Scientist: The target is an antibiotic biosynthesis monooxygenase from Deinococcus psychrotolerans, possibly just one domain of it. What is the site like?

Colleague: It is mostly helical, mixing exposed leucines and prolines with glutamines and a glutamate, and has a strand nearby. Everything I describe comes from predicted structures and outcomes, so real binding may differ.

Scientist: Here is the target sequence: MMSTSVFIRHVTQPGERETVHSIWERHMAPNITTNGDHEAYFYCFDDNNQDVIVVYQQYTNAESAASFLQTPAYLAYLQEVEPYLMGPAEVTAASPIWVKKTS

The starting binder is this nanobody: EVQLVESGGGLVQAGESLRLSCAASGSLEDLLVMGWYRQPPGKQREGVAAISLIGTAVYAESVKGRFAISKANAKNTVYLQMNSLRPEDTAVYYCKVYLTRASYWGQGTQVTVSS

The predicted pose of the binder on its target:
Amino acid sequence: MMSTSVFIRHVTQPGERETVHSIWERHMAPNITTNGDHEAYFYCFDDNNQDVIVVYQQYTNAESAASFLQTPAYLAYLQEVEPYLMGPAEVTAASPIWVKKTS
Amino acid sequence: EVQLVESGGGLVQAGESLRLSCAASGSLEDLLVMGWYRQPPGKQREGVAAISLIGTAVYAESVKGRFAISKANAKNTVYLQMNSLRPEDTAVYYCKVYLTRASYWGQGTQVTVSS
């Protein structure tokens, strides 16, 4: 089974990046923390654009990635965050073919 | 590549019911979530309800117990049953569908609840 990578780029409404972060932290962070199928998750602020968030996440497989998108936490996040985003996210699904081992 | 057709809005008295429909067509093979949003007069658009492909539903607190979201999988159609309507529910209601890499909005349908 190959892991699945998902790269996401969000543009927020002007000045709303911290608002989006707060909504994500309330709904998503607890559920990601306990999800054994999230192998990695990086929630990042773009250093050069104050209204851009970039996310890397890695799942055990494509099925676990799809399954997370159907959870109540994800649906609640989608609905609450909508007014603070500027359009749909850019999403790239990918296969990690080399991963650096750490500790 | 995805078209949404919303229907069922209108003018009703407080306490009455309406049922909104949103039929999706086009390239839907990776449809994941269907939902309803509303924009009250002079206010920001807000979430109302959403339903996943497998039937998991969520609701805004202000509508919980009064509104019910459902879907007809064979028709790619999502419904919003709105019971016990209040003047505060007055808004343009929008359907939104989420696919893996894209999302699409409907045109909106007006719901007006008079006292």
């Amino acid at each position: 089974m190959m892991s699945t990578s998902v790269f996401i780029r969000h543009v927020t409404q002007p000045g709303e990046r911290e608002t989006v972060h707060s909504i994500w932290e309330r709904h998503m962070a607890p559920n990601i923390t306990t999800n054994g199928d999230h192998e990695a998750y990086f929630y990042c602020f773009d250093d050069n654009n104050q209204d851009v968030i970039v996310v890397y996440q890695q799942y055990t497989n494509a099925e676990s990635a799809a399954s997370f998108l159907q959870t109540p936490a994800y649906l609640a996040y989608l609905q609450e965050v909508e007014p603070y985003l500027m359009g749909p996210a850019e999403v790239t699904a990918a296969s990690p073919i080399w991963v650096k081992k750490t500790s | 590549e995805v078209q949404l057709v919303e229907s069922g809005g209108g003018l009703v008295q407080a306490g009455e019911s309406l049922r909104l429909s949103c039929a999706a067509s086009g390239s839907l093979e990776d449809l994941l979530v269907m939902g309803w949003y509303r924009q009250p007069p002079g206010k920001q658009r807000e979430g109302v309800a959403a339903i996943s492909l497998i039937g998991t539903a969520v609701y805004a607190e202000s509508v919980k117990g009064r509104f019910a979201i459902s879907k007809a999988n064979a028709k790619n159609t999502v419904y919003l049953q709105m019971n016990s309507l209040r003047p505060e529910d007055t808004a343009v209601y929008y359907c939104k569908v989420y696919l893996t890499r894209a999302s699409y909005w409907g045109q909106g349908t007006q719901v007006t609840v008079s006292s």

Numbering is sequential along each chain, with no antibody scheme. Mutations are always in the binder, and each candidate is compared with the baseline, the best design so far.

L53 in CDR2 only grazes target Q70. Could L53Q boost predicted binding?

Colleague: Yes, it is expected to, and it joins the baseline. Q53 makes a backbone hydrogen bond with Q70. A polar residue may help the loop settle beside that glutamine.

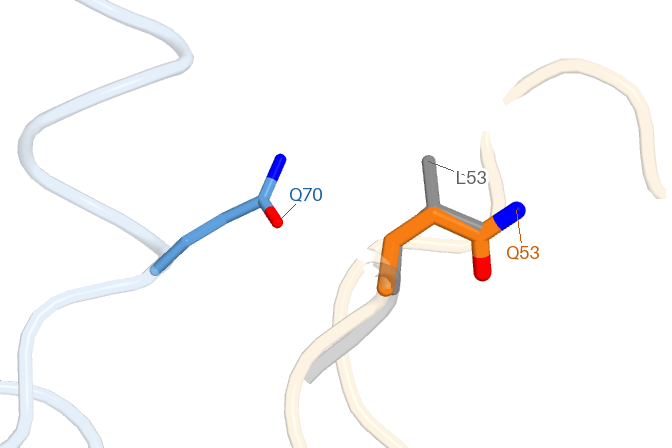
L53Q beside target Q70, with the old side chain gray, the new one orange and target residues blue. Each close-up shows one of several predicted models, with close polar atoms joined by dashes; a bond that most other predictions lack is treated as absent in the text.

Scientist: S52 in CDR2 rests against target Q70 and L75. Which way does predicted binding move with S52N?

Colleague: Sharply downward, and no reliable pose emerges. Asparagine is still polar but larger, which suggests that space is tight here.

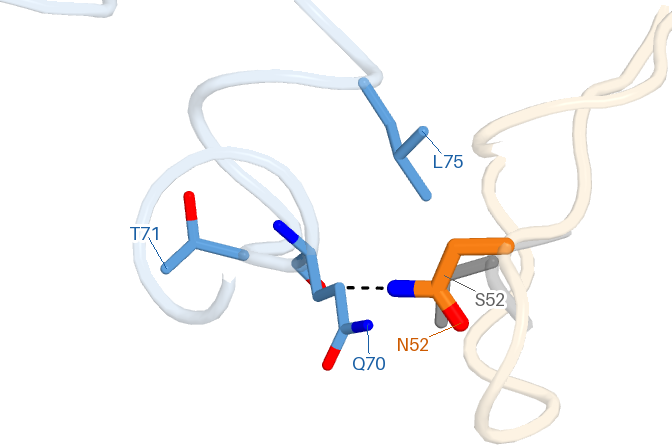
S52N with target Q70, T71 and L75.

Scientist: In CDR1, L32 contacts target L69, and G35 skims target Q79. Imagine a candidate with L32F/G35K. How would its predicted affinity compare?

Colleague: It is predicted to be far lower, with no dependable pose. Both mutations add bulk, and lysine brings charge where there was no side chain. Either could be responsible.

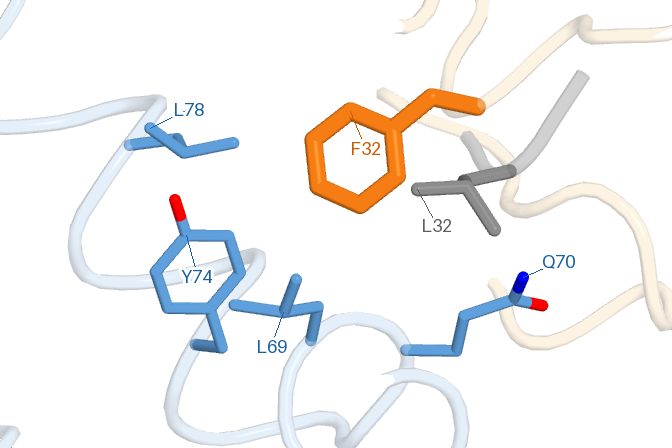
L32F with target L69, Q70, Y74 and L78.

Scientist: A50 in CDR2 lies against target L75 and Q79. True or false: with A50L, the binder is predicted to bind less well.

Colleague: False, it is predicted to bind better, so A50L is kept. L50 retains both contacts and reaches target L78, probably filling hydrophobic space that alanine leaves open. Binder L32 also gains Q70, and binder Q44 hydrogen-bonds to the backbone of target P83. In exchange, binder V33 leaves L78 and binder A49 loses its backbone bond to Q79.

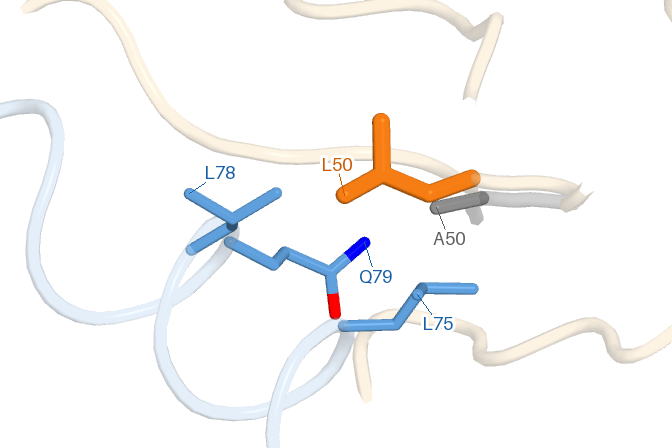
A50L with target L75, L78 and Q79.

Scientist: L32 now touches target L69 and Q70, while S52 sits against Q70 and L75. Is modelled binding impaired by L32V/S52L?

Colleague: Yes, severely in the prediction, which finds no convincing pose. Crowding at 52 would fit the asparagine result, but the shorter valine could also cost contact at 32.

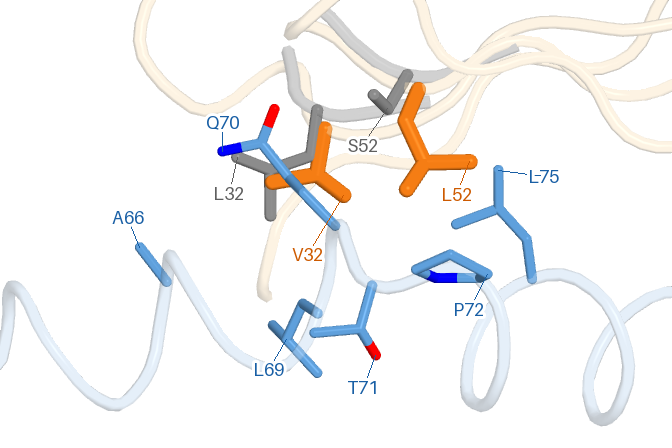
L32V/S52L laid onto the earlier design's pose, with target A66, L69, Q70, T71, P72 and L75.

Scientist: Y98 in CDR3 leans on target L78. Could Y98W strengthen predicted binding?

Colleague: No, it is expected to weaken it greatly. Tryptophan still meets L78, and binder V33 regains that residue while binder L32 loses Q70. The larger ring may shift the binder, but these modest changes hardly explain such a drop.

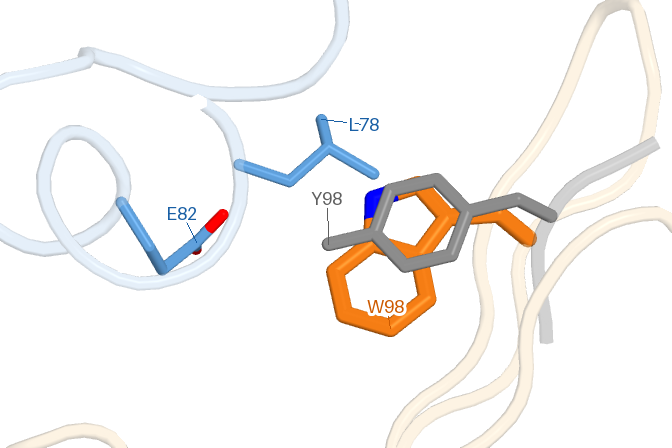
Y98W with target L78 and E82.

Scientist: Take L32N/Y98E, replacing the leucine on target L69 and Q70 and the tyrosine on target L78. Which direction does computed binding take?

Colleague: It is computed to fall steeply. N32 keeps L69 and hydrogen-bonds to Q70, while E98 keeps L78 and hydrogen-bonds to target Y74. Binder S52 also bonds to Q70, binder V33 trades L75 for L78, and the salt bridge to target E82 passes from binder K96 to R45. The new polar bonds may not repay the cost of putting polar groups against leucines, though the two mutations cannot be separated.

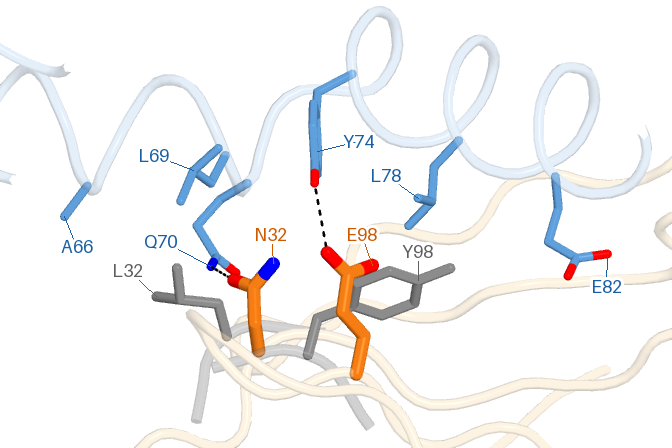
L32N/Y98E with target A66, L69, Q70, Y74, L78 and E82.

Scientist: Suppose only S52Y is introduced, at the serine against target Q70 and L75. How does expected affinity compare?

Colleague: Expected affinity is much lower, and the pose is uncertain. Every larger residue tried here gives that result, whether polar, aliphatic or aromatic, so size is the likely problem.

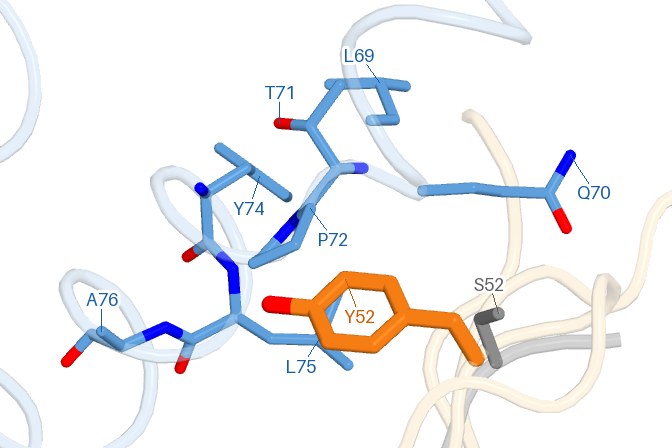
S52Y laid onto the earlier design's pose, with target L69, Q70, T71, P72, Y74, L75 and A76.

Scientist: Y59 in CDR2 just brushes target Q79. True or false: Y59M weakens predicted binding.

Colleague: False, it is predicted to bind about as well, and the baseline stays. Methionine makes the same slight contact, so the ring seems to contribute little.

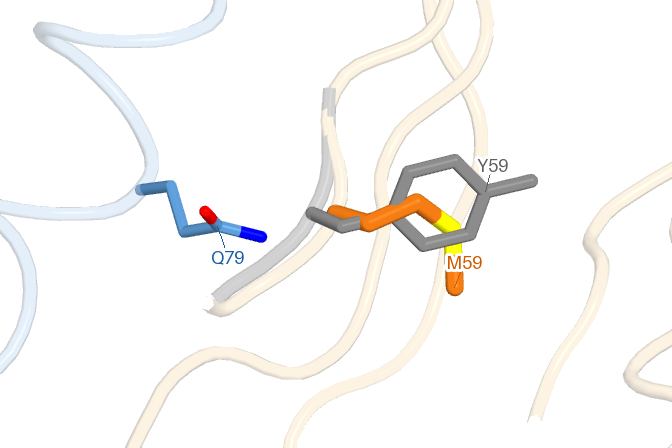
Y59M with target Q79.

Scientist: At that same tyrosine near target Q79, does Y59W impair modelled binding?

Colleague: No, modelled binding is preserved, without a gain. Tryptophan also only skims Q79, so the extra bulk probably lies outside the interface.

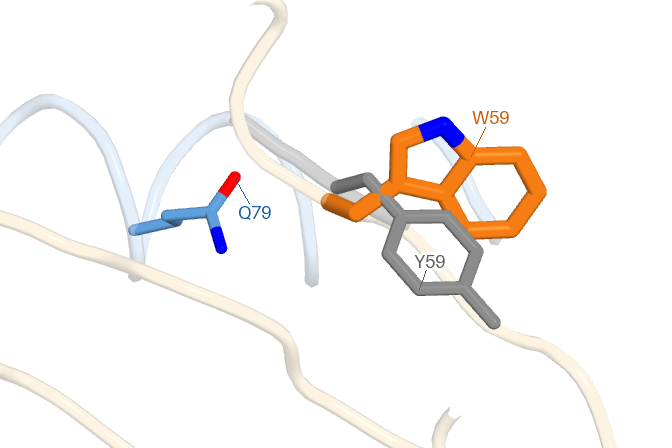
Y59W with target Q79.

Scientist: I51 in CDR2 has only a glancing contact with target L75. Could I51E boost predicted binding?

Colleague: No, it is expected to stay level, so isoleucine remains. Glutamate is equally marginal to L75, suggesting that this side chain does little at the interface.

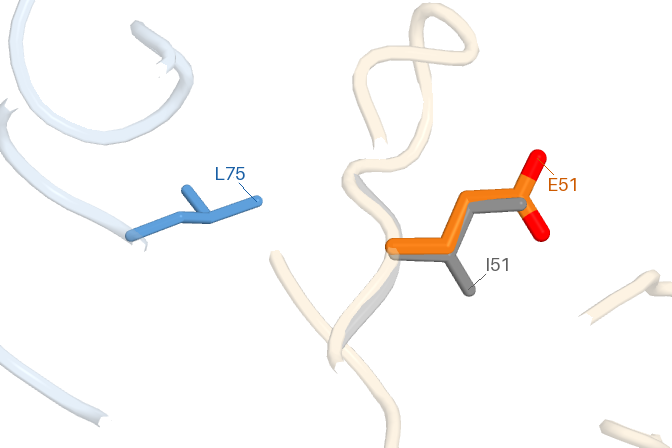
I51E with target L75.

Scientist: I51Y/Y59K changes both of those residues, which graze target L75 and Q79 respectively. Where does predicted binding go?

Colleague: The prediction goes far down, with no trustworthy pose. Such slight contacts don't explain it. A bulky ring at 51 might disturb the nanobody's own packing, or the charge at 59 might be unwelcome, but neither is tested alone.

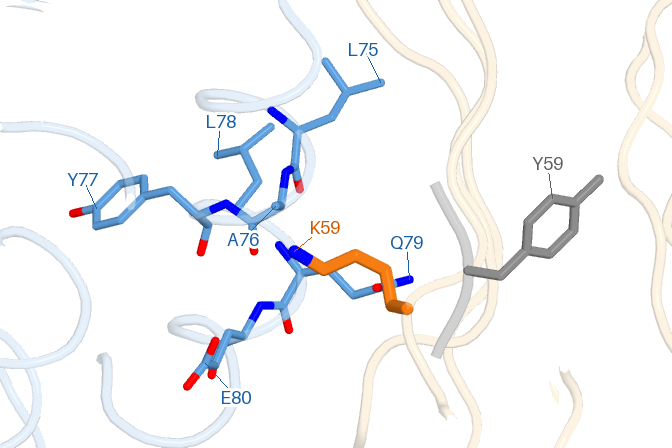
Y59K laid onto the earlier design's pose, with target L75, A76, Y77, L78, Q79 and E80.

Scientist: In CDR2, T56 rests on target P72, and A57 has no consistent contact. Imagine T56N/A57T. How would its modelled affinity compare?

Colleague: Modelled affinity is higher, and both mutations enter the baseline. N56 keeps P72 and hydrogen-bonds to the backbone of target Q70, while T57 grazes L75. Binder V58 gains target A76 and Q79, and binder R101 reaches V91 on the target's strand. The amide may help anchor the loop, though the credit belongs to the pair.

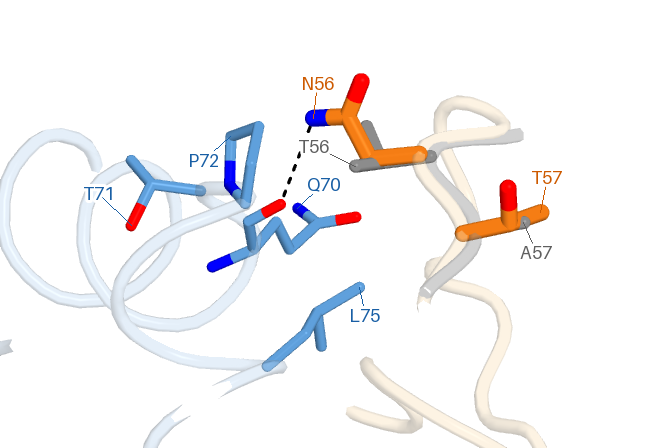
T56N/A57T with target Q70, T71, P72 and L75.

Scientist: On this baseline, Y98 still contacts target L78. True or false: Y98W now reduces predicted binding.

Colleague: True, it is predicted to bind less well, though the drop is smaller than before. W98 keeps L78 and binder V33 picks it up, but binder R101 loses target V91 and A93. In both backgrounds a contact elsewhere gives way, hinting that tryptophan unsettles the fit.

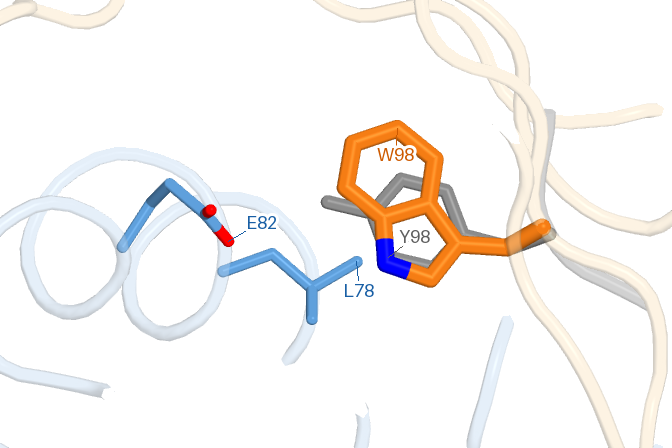
Y98W in the updated baseline, with target L78 and E82.

Scientist: L50 covers target L75, L78 and Q79. Does L50H impair computed binding?

Colleague: Yes, it is computed to be weaker. H50 contacts Q79 and makes both side-chain and backbone hydrogen bonds with it, and binder A49 recovers its own backbone bond there. But H50 lacks both leucine contacts, and binder R101 leaves V91 and A93. Together with the alanine result, this suggests that covering the leucines matters more than further bonds to Q79.

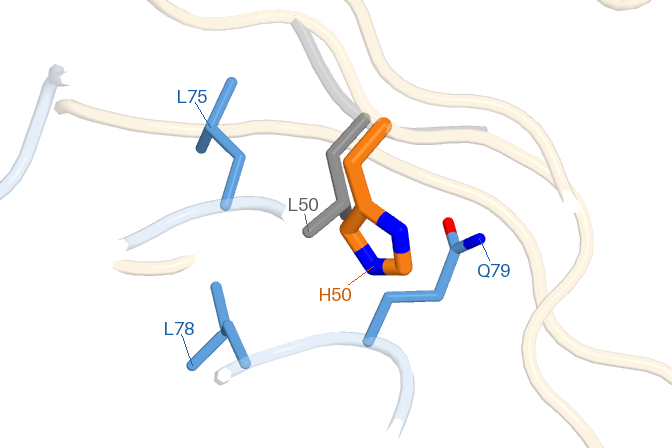
L50H with target L75, L78 and Q79.

Scientist: R101 in CDR3 lies over target V91 and A93. Could R101F improve predicted binding?

Colleague: No, it is expected to remain about the same, and arginine stays. F101 keeps both contacts and adds target V6, while binder A60 gains a backbone bond to Q79. Arginine's long carbon chain may already cover this patch adequately.

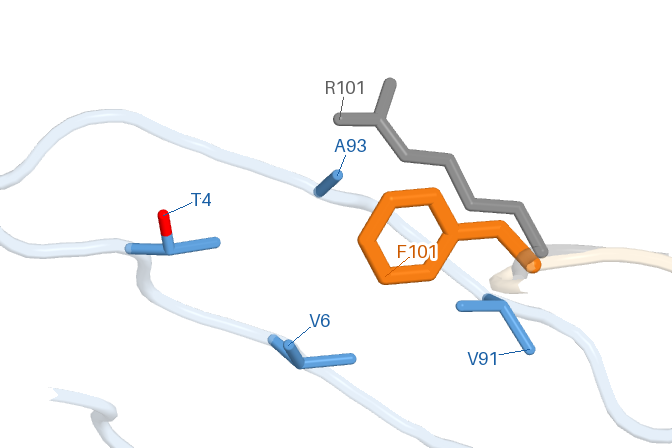
R101F with target T4, V6, V91 and A93.

Scientist: I54 in CDR2 presses against target Q70 and makes a backbone hydrogen bond with it. Which way does I54K shift predicted binding?

Colleague: There is no clear predicted shift, so it is not adopted. Lysine keeps both interactions and adds a hydrogen bond to target S67, which may be too exposed to water to count for much.

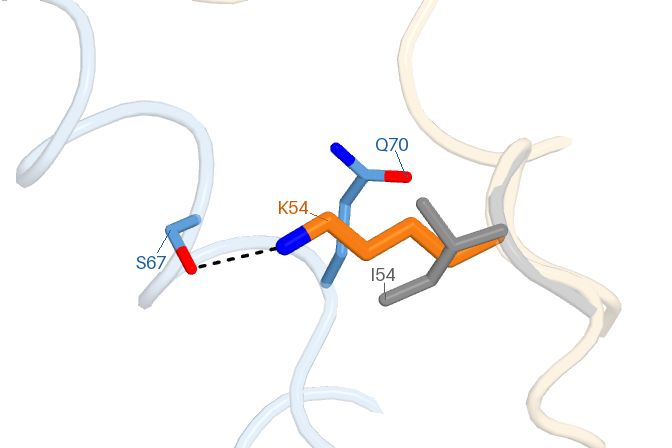
I54K with target S67 and Q70.

Scientist: Imagine I54T instead, shortening that isoleucine on target Q70. How does expected affinity compare?

Colleague: Expected affinity is comparable, and the baseline stands. Threonine loses the packing but keeps the backbone bond. All three residues share that bond, so it probably matters more than the side chain.

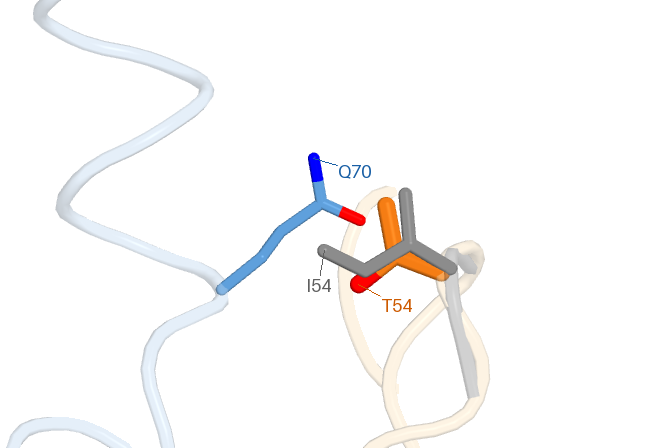
I54T with target Q70.

Scientist: Which design is best overall?

Colleague: The one carrying A50L/L53Q/T56N/A57T. It is predicted to bind far better than the start, with a confidently modelled interface.

Its sequence is: EVQLVESGGGLVQAGESLRLSCAASGSLEDLLVMGWYRQPPGKQREGVALISQIGNTVYAESVKGRFAISKANAKNTVYLQMNSLRPEDTAVYYCKVYLTRASYWGQGTQVTVSS

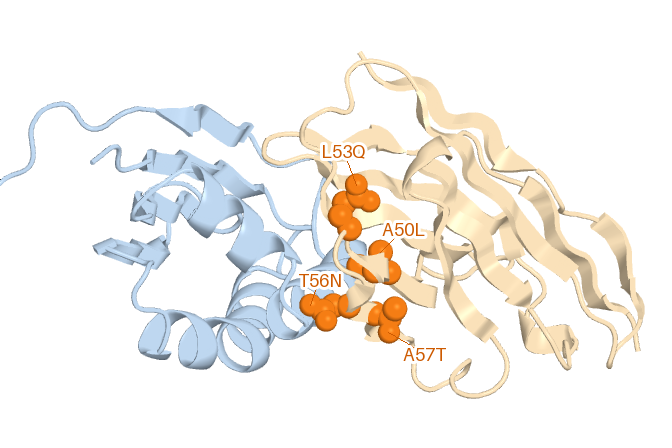
The final complex, with the target pale blue, the binder pale orange and side chains that differ from the start as orange spheres.

Scientist: So what does this target want from a binder?

Colleague: The predictions favor nonpolar cover for target L69, L75 and L78, supplied by binder L32, V33, V58, Y98 and a leucine at 50. Around target Q70 they favor a small serine at 52 and hydrogen bonds from Q53, N56 and the backbone at 54. The framework contributes too: binder Y37 and V48 bond to target L78 and Q79 respectively, Q44 bonds to P83, and W105 lies against E82, which forms a salt bridge with K96 in CDR3.

Binder positions 54 and 101 tolerate the swaps tried, as do 51 and 59 when changed singly. The predictions argue against enlarging 52, using histidine at 50 or tryptophan at 98, and trading hydrophobic packing for extra polar bonds. They also disfavor I51Y/Y59K and every pair that replaces L32, without showing which mutation in each is responsible.